# Covering a helical face and a strand edge on CbbR

How does a small protein cover greasy side chains and satisfy an exposed backbone at the same time? That is the problem posed by this site on CbbR, the RuBisCO operon transcriptional regulator from an uncultured Gammaproteobacteria bacterium. A hydrophobic helical face lies beside a strand edge, with charged residues around the rim.

Here is the target: MINYTLKQLYSFEAVVRLKSFTKASKELYITQPAVYMQIQQLTQNIGAELLSTKGKKVSPTHIGKKFYQTCLTVIAKLEQSKADIEQTLNPDSGHLEISVATTTNSFVSRVLAQFKQKYPDMTFHLEVTNRKLLLEKLTNHSSDLVIMGEPLQICR

And here is our starting minibinder, 67 residues long: SRYRAFRPEARAARRLGPDAAFLFRDERERDRFLERNKERAIAELIEEILREGEDEDFWVYARDRRQ

Predicted complex (target, then binder):
Amino acid sequence: MINYTLKQLYSFEAVVRLKSFTKASKELYITQPAVYMQIQQLTQNIGAELLSTKGKKVSPTHIGKKFYQTCLTVIAKLEQSKADIEQTLNPDSGHLEISVATTTNSFVSRVLAQFKQKYPDMTFHLEVTNRKLLLEKLTNHSSDLVIMGEPLQICR
Amino acid sequence: SRYRAFRPEARAARRLGPDAAFLFRDERERDRFLERNKERAIAELIEEILREGEDEDFWVYARDRRQ
């Protein structure tokens, strides 16, 4: 039976990634003693040391490195589940509207295809259109990204 | 300002020195959980578009989400 908590996993993951209890505590919005306590409880529940006590830098033990990979997988799955639920409840969540001029479509399409693999939970809509409609999208904020030739005087 | 504009020569978002690359490769899905990090994903997309199109004459206009 697993008896450790998500807080313990998040604390350990942050400490290993940031190589610092202080930076981890700031990212997690808790105190440094709290981060330390969570990792001590995690260590006790696993039955093996996860962080090295030798030397001055924060680093994982051999077992700690294996468990870190487990933490990444578990956290990623829970985050994916949360994102999927949010997208079901709010279809605009994780969605990008992208409007491009015809002349830029070829390389934008290629980049977007690669980007979808990197962010599988995001959805994208690519519209290829003319300059007049692209300028309208800038005016009415109907696209997240607009890619076109040099505009006249829209921003500096 | 409702849109921010980026051009290839400017390379508005230099991406990921060696210190940061480790975090993105393994924590991509964690960054998506933080709703504030939709902006980071957009910044990465802009950087890739600017890099792939660096020989092209175009601008990227990104909607400013800060209000």

The binder lays its second helix across the target's Val111, Phe115 and Leu145, and pairs its second strand with the target's Val146 and Met148. Every structure and binding change we discuss comes from computation, with nothing measured. We compare each mutant with the baseline, the best design so far.

## The binder's helices and paired strand

We begin with L45I/A62M, which is predicted to harm binding to the target. Leu45, in the second helix, rests on the target's Phe115 and Leu145. As the binder shifts, isoleucine keeps Phe115 but trades Leu145 for Leu112 and Phe124. On the second strand, Met62 reaches Leu145, which alanine only grazed. Isoleucine's branch near the backbone may suit this helix less well, but either mutation could be responsible.

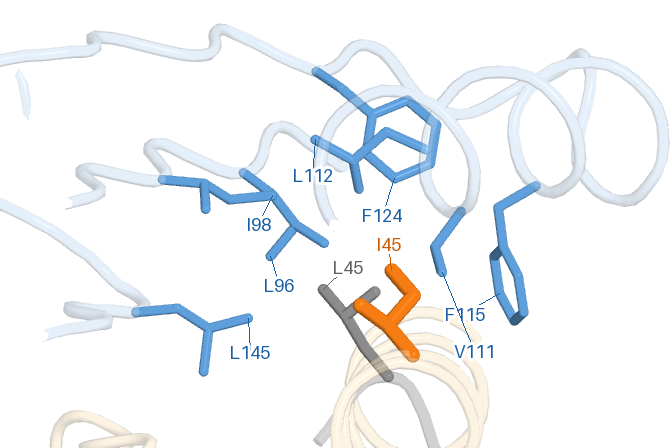
L45I among the target's Leu112, Phe115, Phe124 and Leu145, with the old side chain gray, the new one orange and target residues blue. The close-ups each come from a single predicted structure, whose polar contacts are dashed; the text goes by what most predictions agree on, which may be fewer bonds.

With R28Q, predicted binding holds steady. Position 28, in the first helix, has no lasting target contact as arginine or glutamine, so its charge probably matters little. The binder moves and its Ala41 meets the target's Met122, but we keep the baseline.

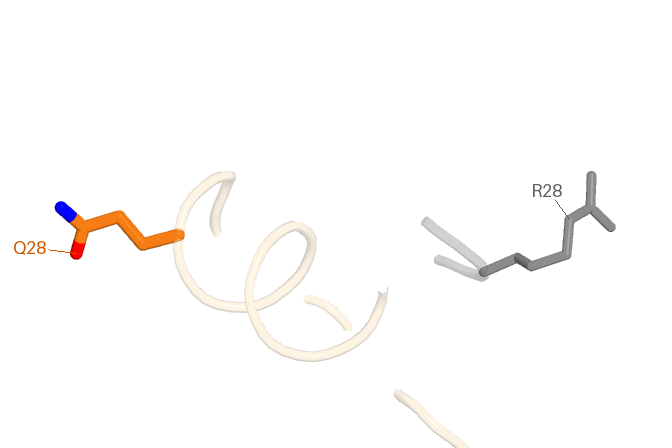
R28Q, with the old binder overlaid on the new pose and no target residue near enough to draw.

The computed effect of F33L/E52D is neutral too. In the first helix, Leu33 brushes the target's Thr88, where phenylalanine had no steady partner. In the second, the shorter Asp52 keeps glutamate's salt bridge to the target's Arg110 and its contact with Val111, but gives up Phe107. Gains and losses elsewhere in the shifted pose may cancel.

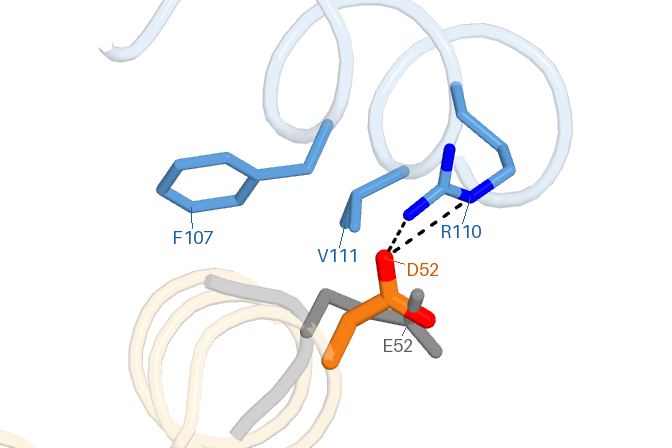
E52D beside the target's Phe107, Arg110 and Val111.

For binding to the target, A41G/I42A/Y61F is predicted to be beneficial, and it becomes our baseline. Both helix positions shrink: Gly41 leaves the target's Tyr119 and skims Phe115, while Ala42 retains only a light touch on Leu96. On the strand, Phe61 keeps tyrosine's contacts with Leu138, Val146, Met148 and Pro151. The binder resettles, bringing its Glu44 against Phe115. Smaller side chains may let the helix seat differently, and losing a hydroxyl may suit the nonpolar patch, but we cannot divide the credit.

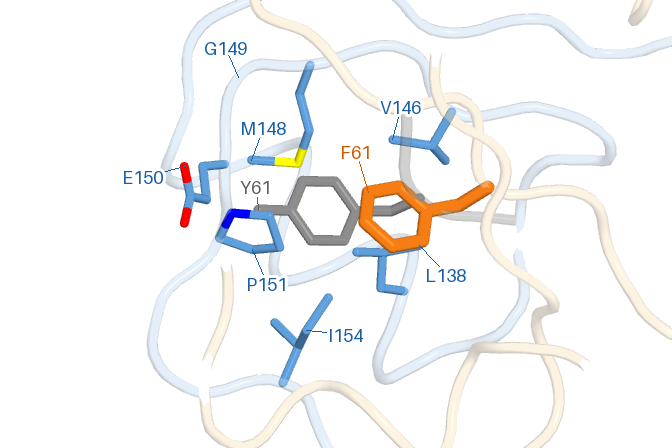
Y61F against the target's Leu138, Val146, Met148 and Pro151.

With E48Y/F58M, modelled binding weakens sharply. Tyr48, in the second helix, adds the target's Val111 and Gln114 to glutamate's Phe115 contact, hydrogen bonding to Gln114. But in the loop before the strand, Phe58 bridges the target's Phe107 and Ile147, and methionine reaches only Phe107. Salt bridges to the target's Lys118 and Arg110 also vanish. Losing the bridging ring is a plausible cause, though the tyrosine may contribute.

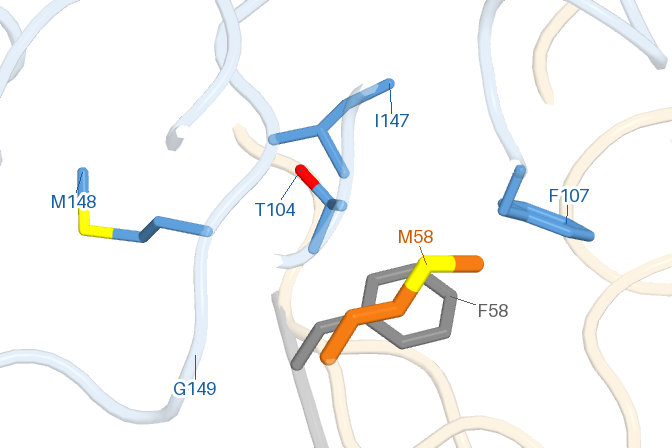
F58M near the target's Thr104, Phe107 and Ile147.

The predicted effect of E52Y/F61I is detrimental. Tyr52 keeps the helix on the target's Val111 but loses Phe107 and the Arg110 salt bridge. Ile61 preserves the strand's backbone hydrogen bond to Val146, yet its side chain no longer lies against that residue. A flat ring may cover this patch better, although the two mutations are not separated.

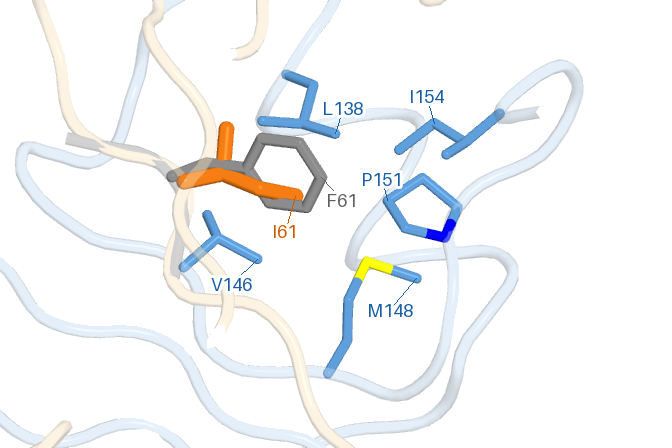
F61I with the target's Leu138, Val146, Met148 and Pro151.

## The strands and the end of the second helix

Y3L is expected to harm binding, and here we have a single mutation to interpret. Tyr3, on the first strand, lies against the target's Leu138, His141 and Ser143 and hydrogen bonds to the backbone of Lys137 and Ser143. Leucine holds no steady contact, and the binder shifts. This spot seems to need the ring's reach, the hydroxyl, or both.

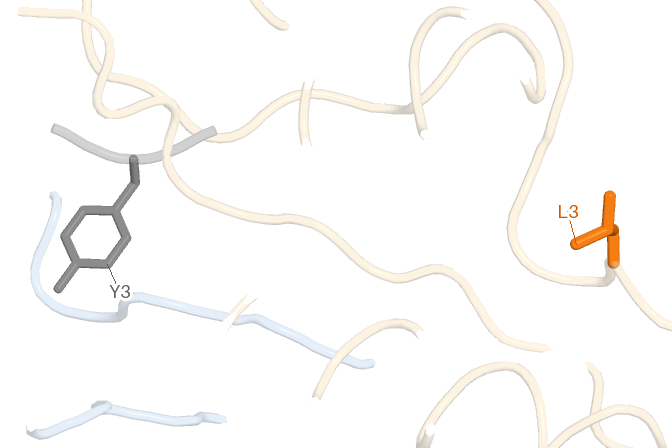
Y3L, with the old binder overlaid on the new pose and no target residue within drawing range.

With G53S/F61Q, predicted binding falls steeply. Gly53, at the end of the second helix, only just meets the target's Phe107, while Phe61 covers the patch around Leu138. The mutant has no reliable pose, so we cannot read new contacts. Serine might crowd the helix end, and glutamine brings a polar amide to a greasy surface.

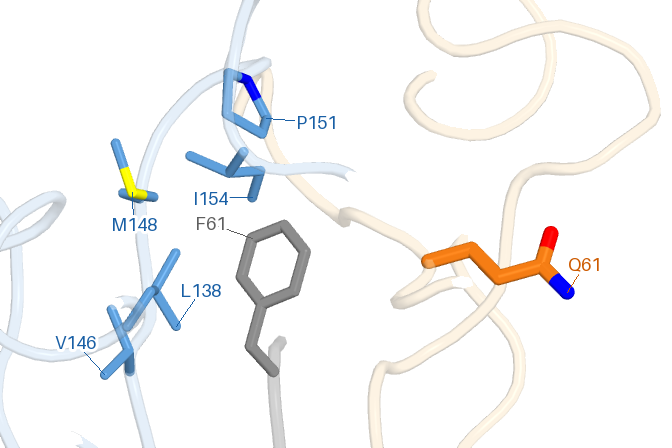
F61Q, overlaid on the earlier design's pose, near the target's Leu138, Val146, Met148 and Pro151.

The modelled effect of I49T is neutral. Ile49, in the second helix, sits on the target's Val108 and Val111. The smaller, more polar threonine only skims those two, along with Phe107 and Ile147. We might expect a penalty; perhaps the shifted pose compensates, as the binder's Glu44 settles against Lys118.

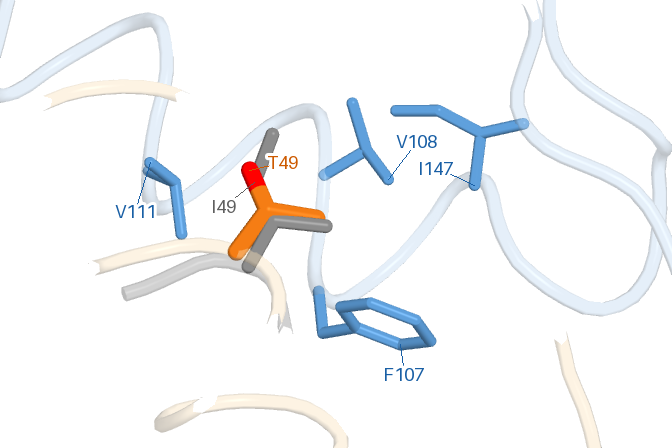
I49T facing the target's Phe107, Val108, Val111 and Ile147.

For binding to the target, D19S/F61Y is computed to be harmful. Loop residue Asp19 grazes the target's Cys155, and serine lets go. Tyr61 keeps all of phenylalanine's contacts and adds Ile154, so the contacts alone don't explain the decline. A cost for burying the hydroxyl would fit the earlier gain with Phe61, but neither comparison isolates it.

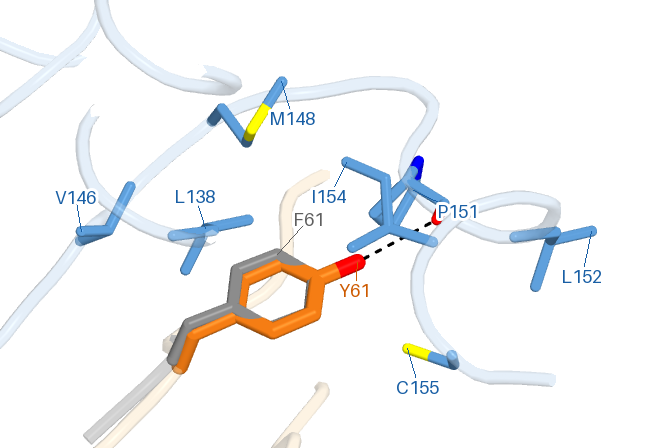
F61Y beside the target's Leu138, Met148, Pro151 and Ile154.

With E48M/E52R, predicted binding holds steady. On the helix, Met48 extends from the target's Phe115 to Val111 and Gln114. Arg52 still lies on Phe107 and Val111, but now presents a positive charge to Arg110. Either that salt bridge is worth little, or the extra methionine packing offsets its loss.

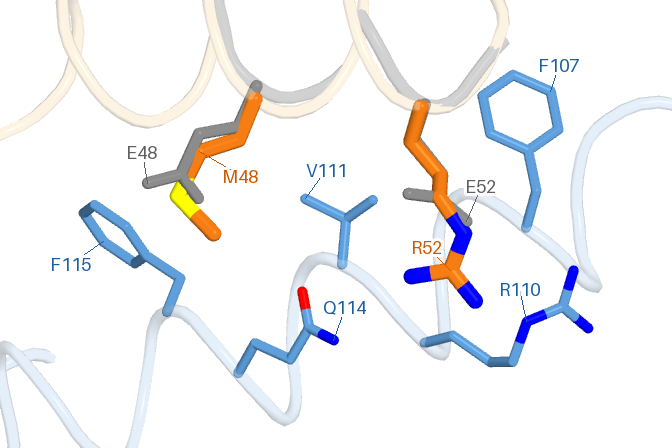
E48M/E52R along the target's Phe107, Arg110, Val111, Gln114 and Phe115.

## The loops and their neighbors

The computed effect of R15L/G53Y is severely detrimental. Leucine cannot make the salt bridge from loop residue Arg15 to the target's Glu150, and tyrosine puts a large ring where Gly53 approaches Phe107. No dependable pose emerges. Both replacements of Gly53 accompany large losses, which suggests a need for glycine's small size or backbone freedom, though neither comes alone.

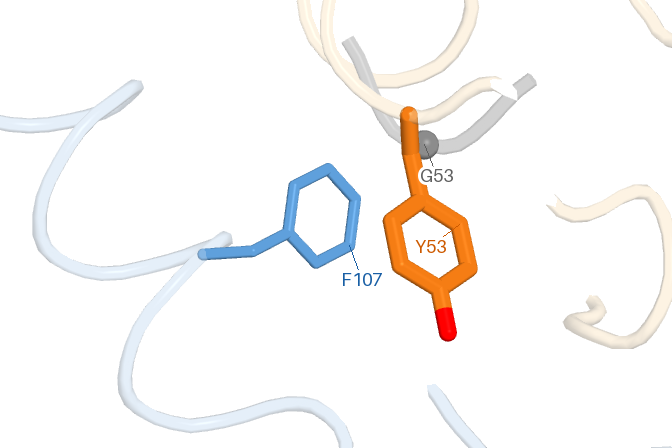
G53Y next to the target's Phe107.

L45A/F58V is predicted to be very harmful to binding. In the baseline, the helix's Leu45 fills the space among the target's Leu112, Phe115 and Leu145, and the loop's Phe58 spans Phe107 and Ile147. The mutant's placement is too uncertain to give contacts. Shrinking both side chains probably leaves too much hydrophobic surface uncovered.

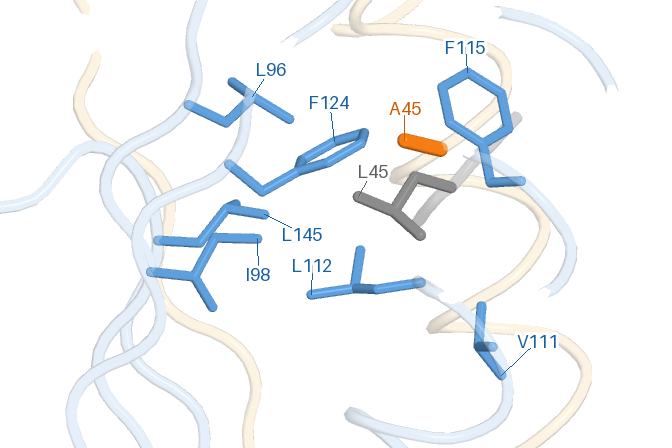
L45A among the target's Leu112, Phe115 and Leu145.

With E56M, expected binding is essentially unchanged. Glutamate and methionine at this loop position both lean on the target's Phe107. Their shared carbon stem may be all the contact needs, so we keep the baseline.

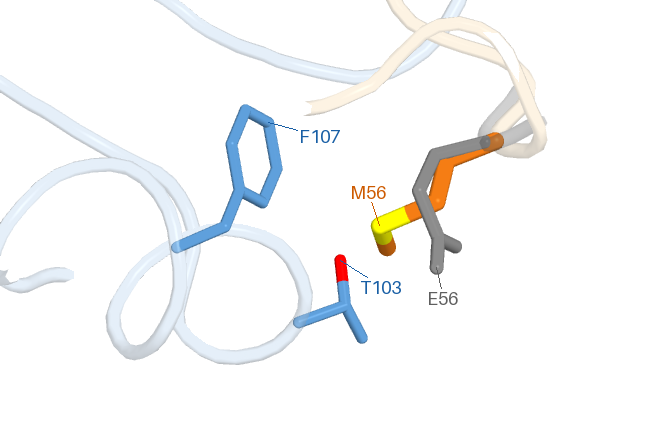
E56M near the target's Thr103 and Phe107.

The predicted effect of P18L/K38Y is favorable, and we carry both loop mutations forward. Pro18 only brushes the target's Cys155, whereas leucine reaches Leu138. Lys38 has no steady partner in the baseline, whereas tyrosine lies on Leu96 and Asp144 and hydrogen bonds to the Asp144 backbone. Both loops gain nonpolar contact, which may outweigh the binder's lost packing on Leu145 through Leu45 and on Phe107 through Glu56. Either mutation could supply the gain.

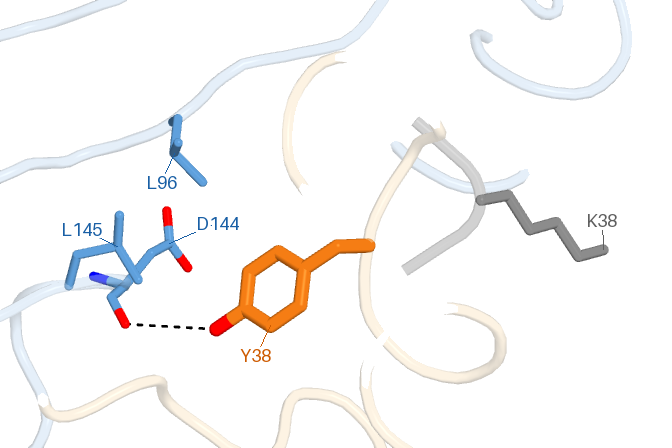
K38Y, with the old binder overlaid on the new pose, near the target's Leu96, Asp144 and Leu145.

For binding to the target, V60L is predicted to be beneficial, and we keep it. Valine and leucine at this strand position both contact the target's Ile147, but the longer leucine may fit more snugly. Elsewhere, the binder's Phe22 meets Ile154 and Glu56 regains Phe107, while Arg15 loses its packing on Leu152 and Phe61 its packing on Val146.

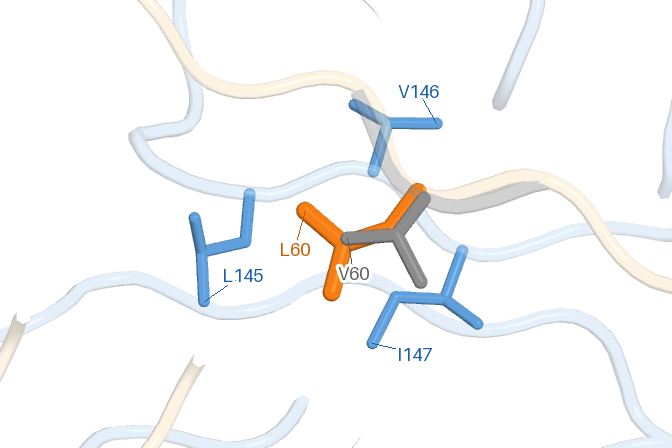
V60L against the target's Leu145, Val146 and Ile147.

## What this surface wants

Our best design carries P18L/K38Y/A41G/I42A/V60L/Y61F. It has a confidently modelled interface and is predicted to bind far better than the start.

Its sequence is: SRYRAFRPEARAARRLGLDAAFLFRDERERDRFLERNYERGAAELIEEILREGEDEDFWLFARDRRQ

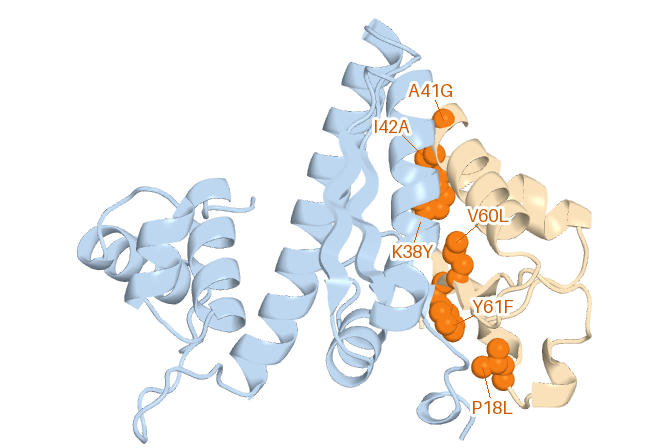
The final complex, with the target pale blue, the binder pale orange and side chains that differ from the start as orange spheres.

The predictions favor a paired strand with hydrophobic side chains: Leu60 on the target's Ile147, and Phe61 on Leu138 and Pro151. They also favor Tyr3 beside the target's His141. Around that strand, they support Leu45 against the target's Leu112 and Phe115, and Phe58 across Phe107 and Ile147. Small residues at binder positions 41 and 42, Leu18 and Tyr38 all belong to improved designs. Of these preferences, only Tyr3 and Leu60 rest on single mutations.

Binder positions 28, 49 and 56 tolerate the changes tried, and position 52 accepts either charge in the pairs tested. The predictions argue against trading Tyr3 for leucine and, more tentatively, against shrinking Leu45 or Phe58, replacing Gly53, or putting a polar group at position 61.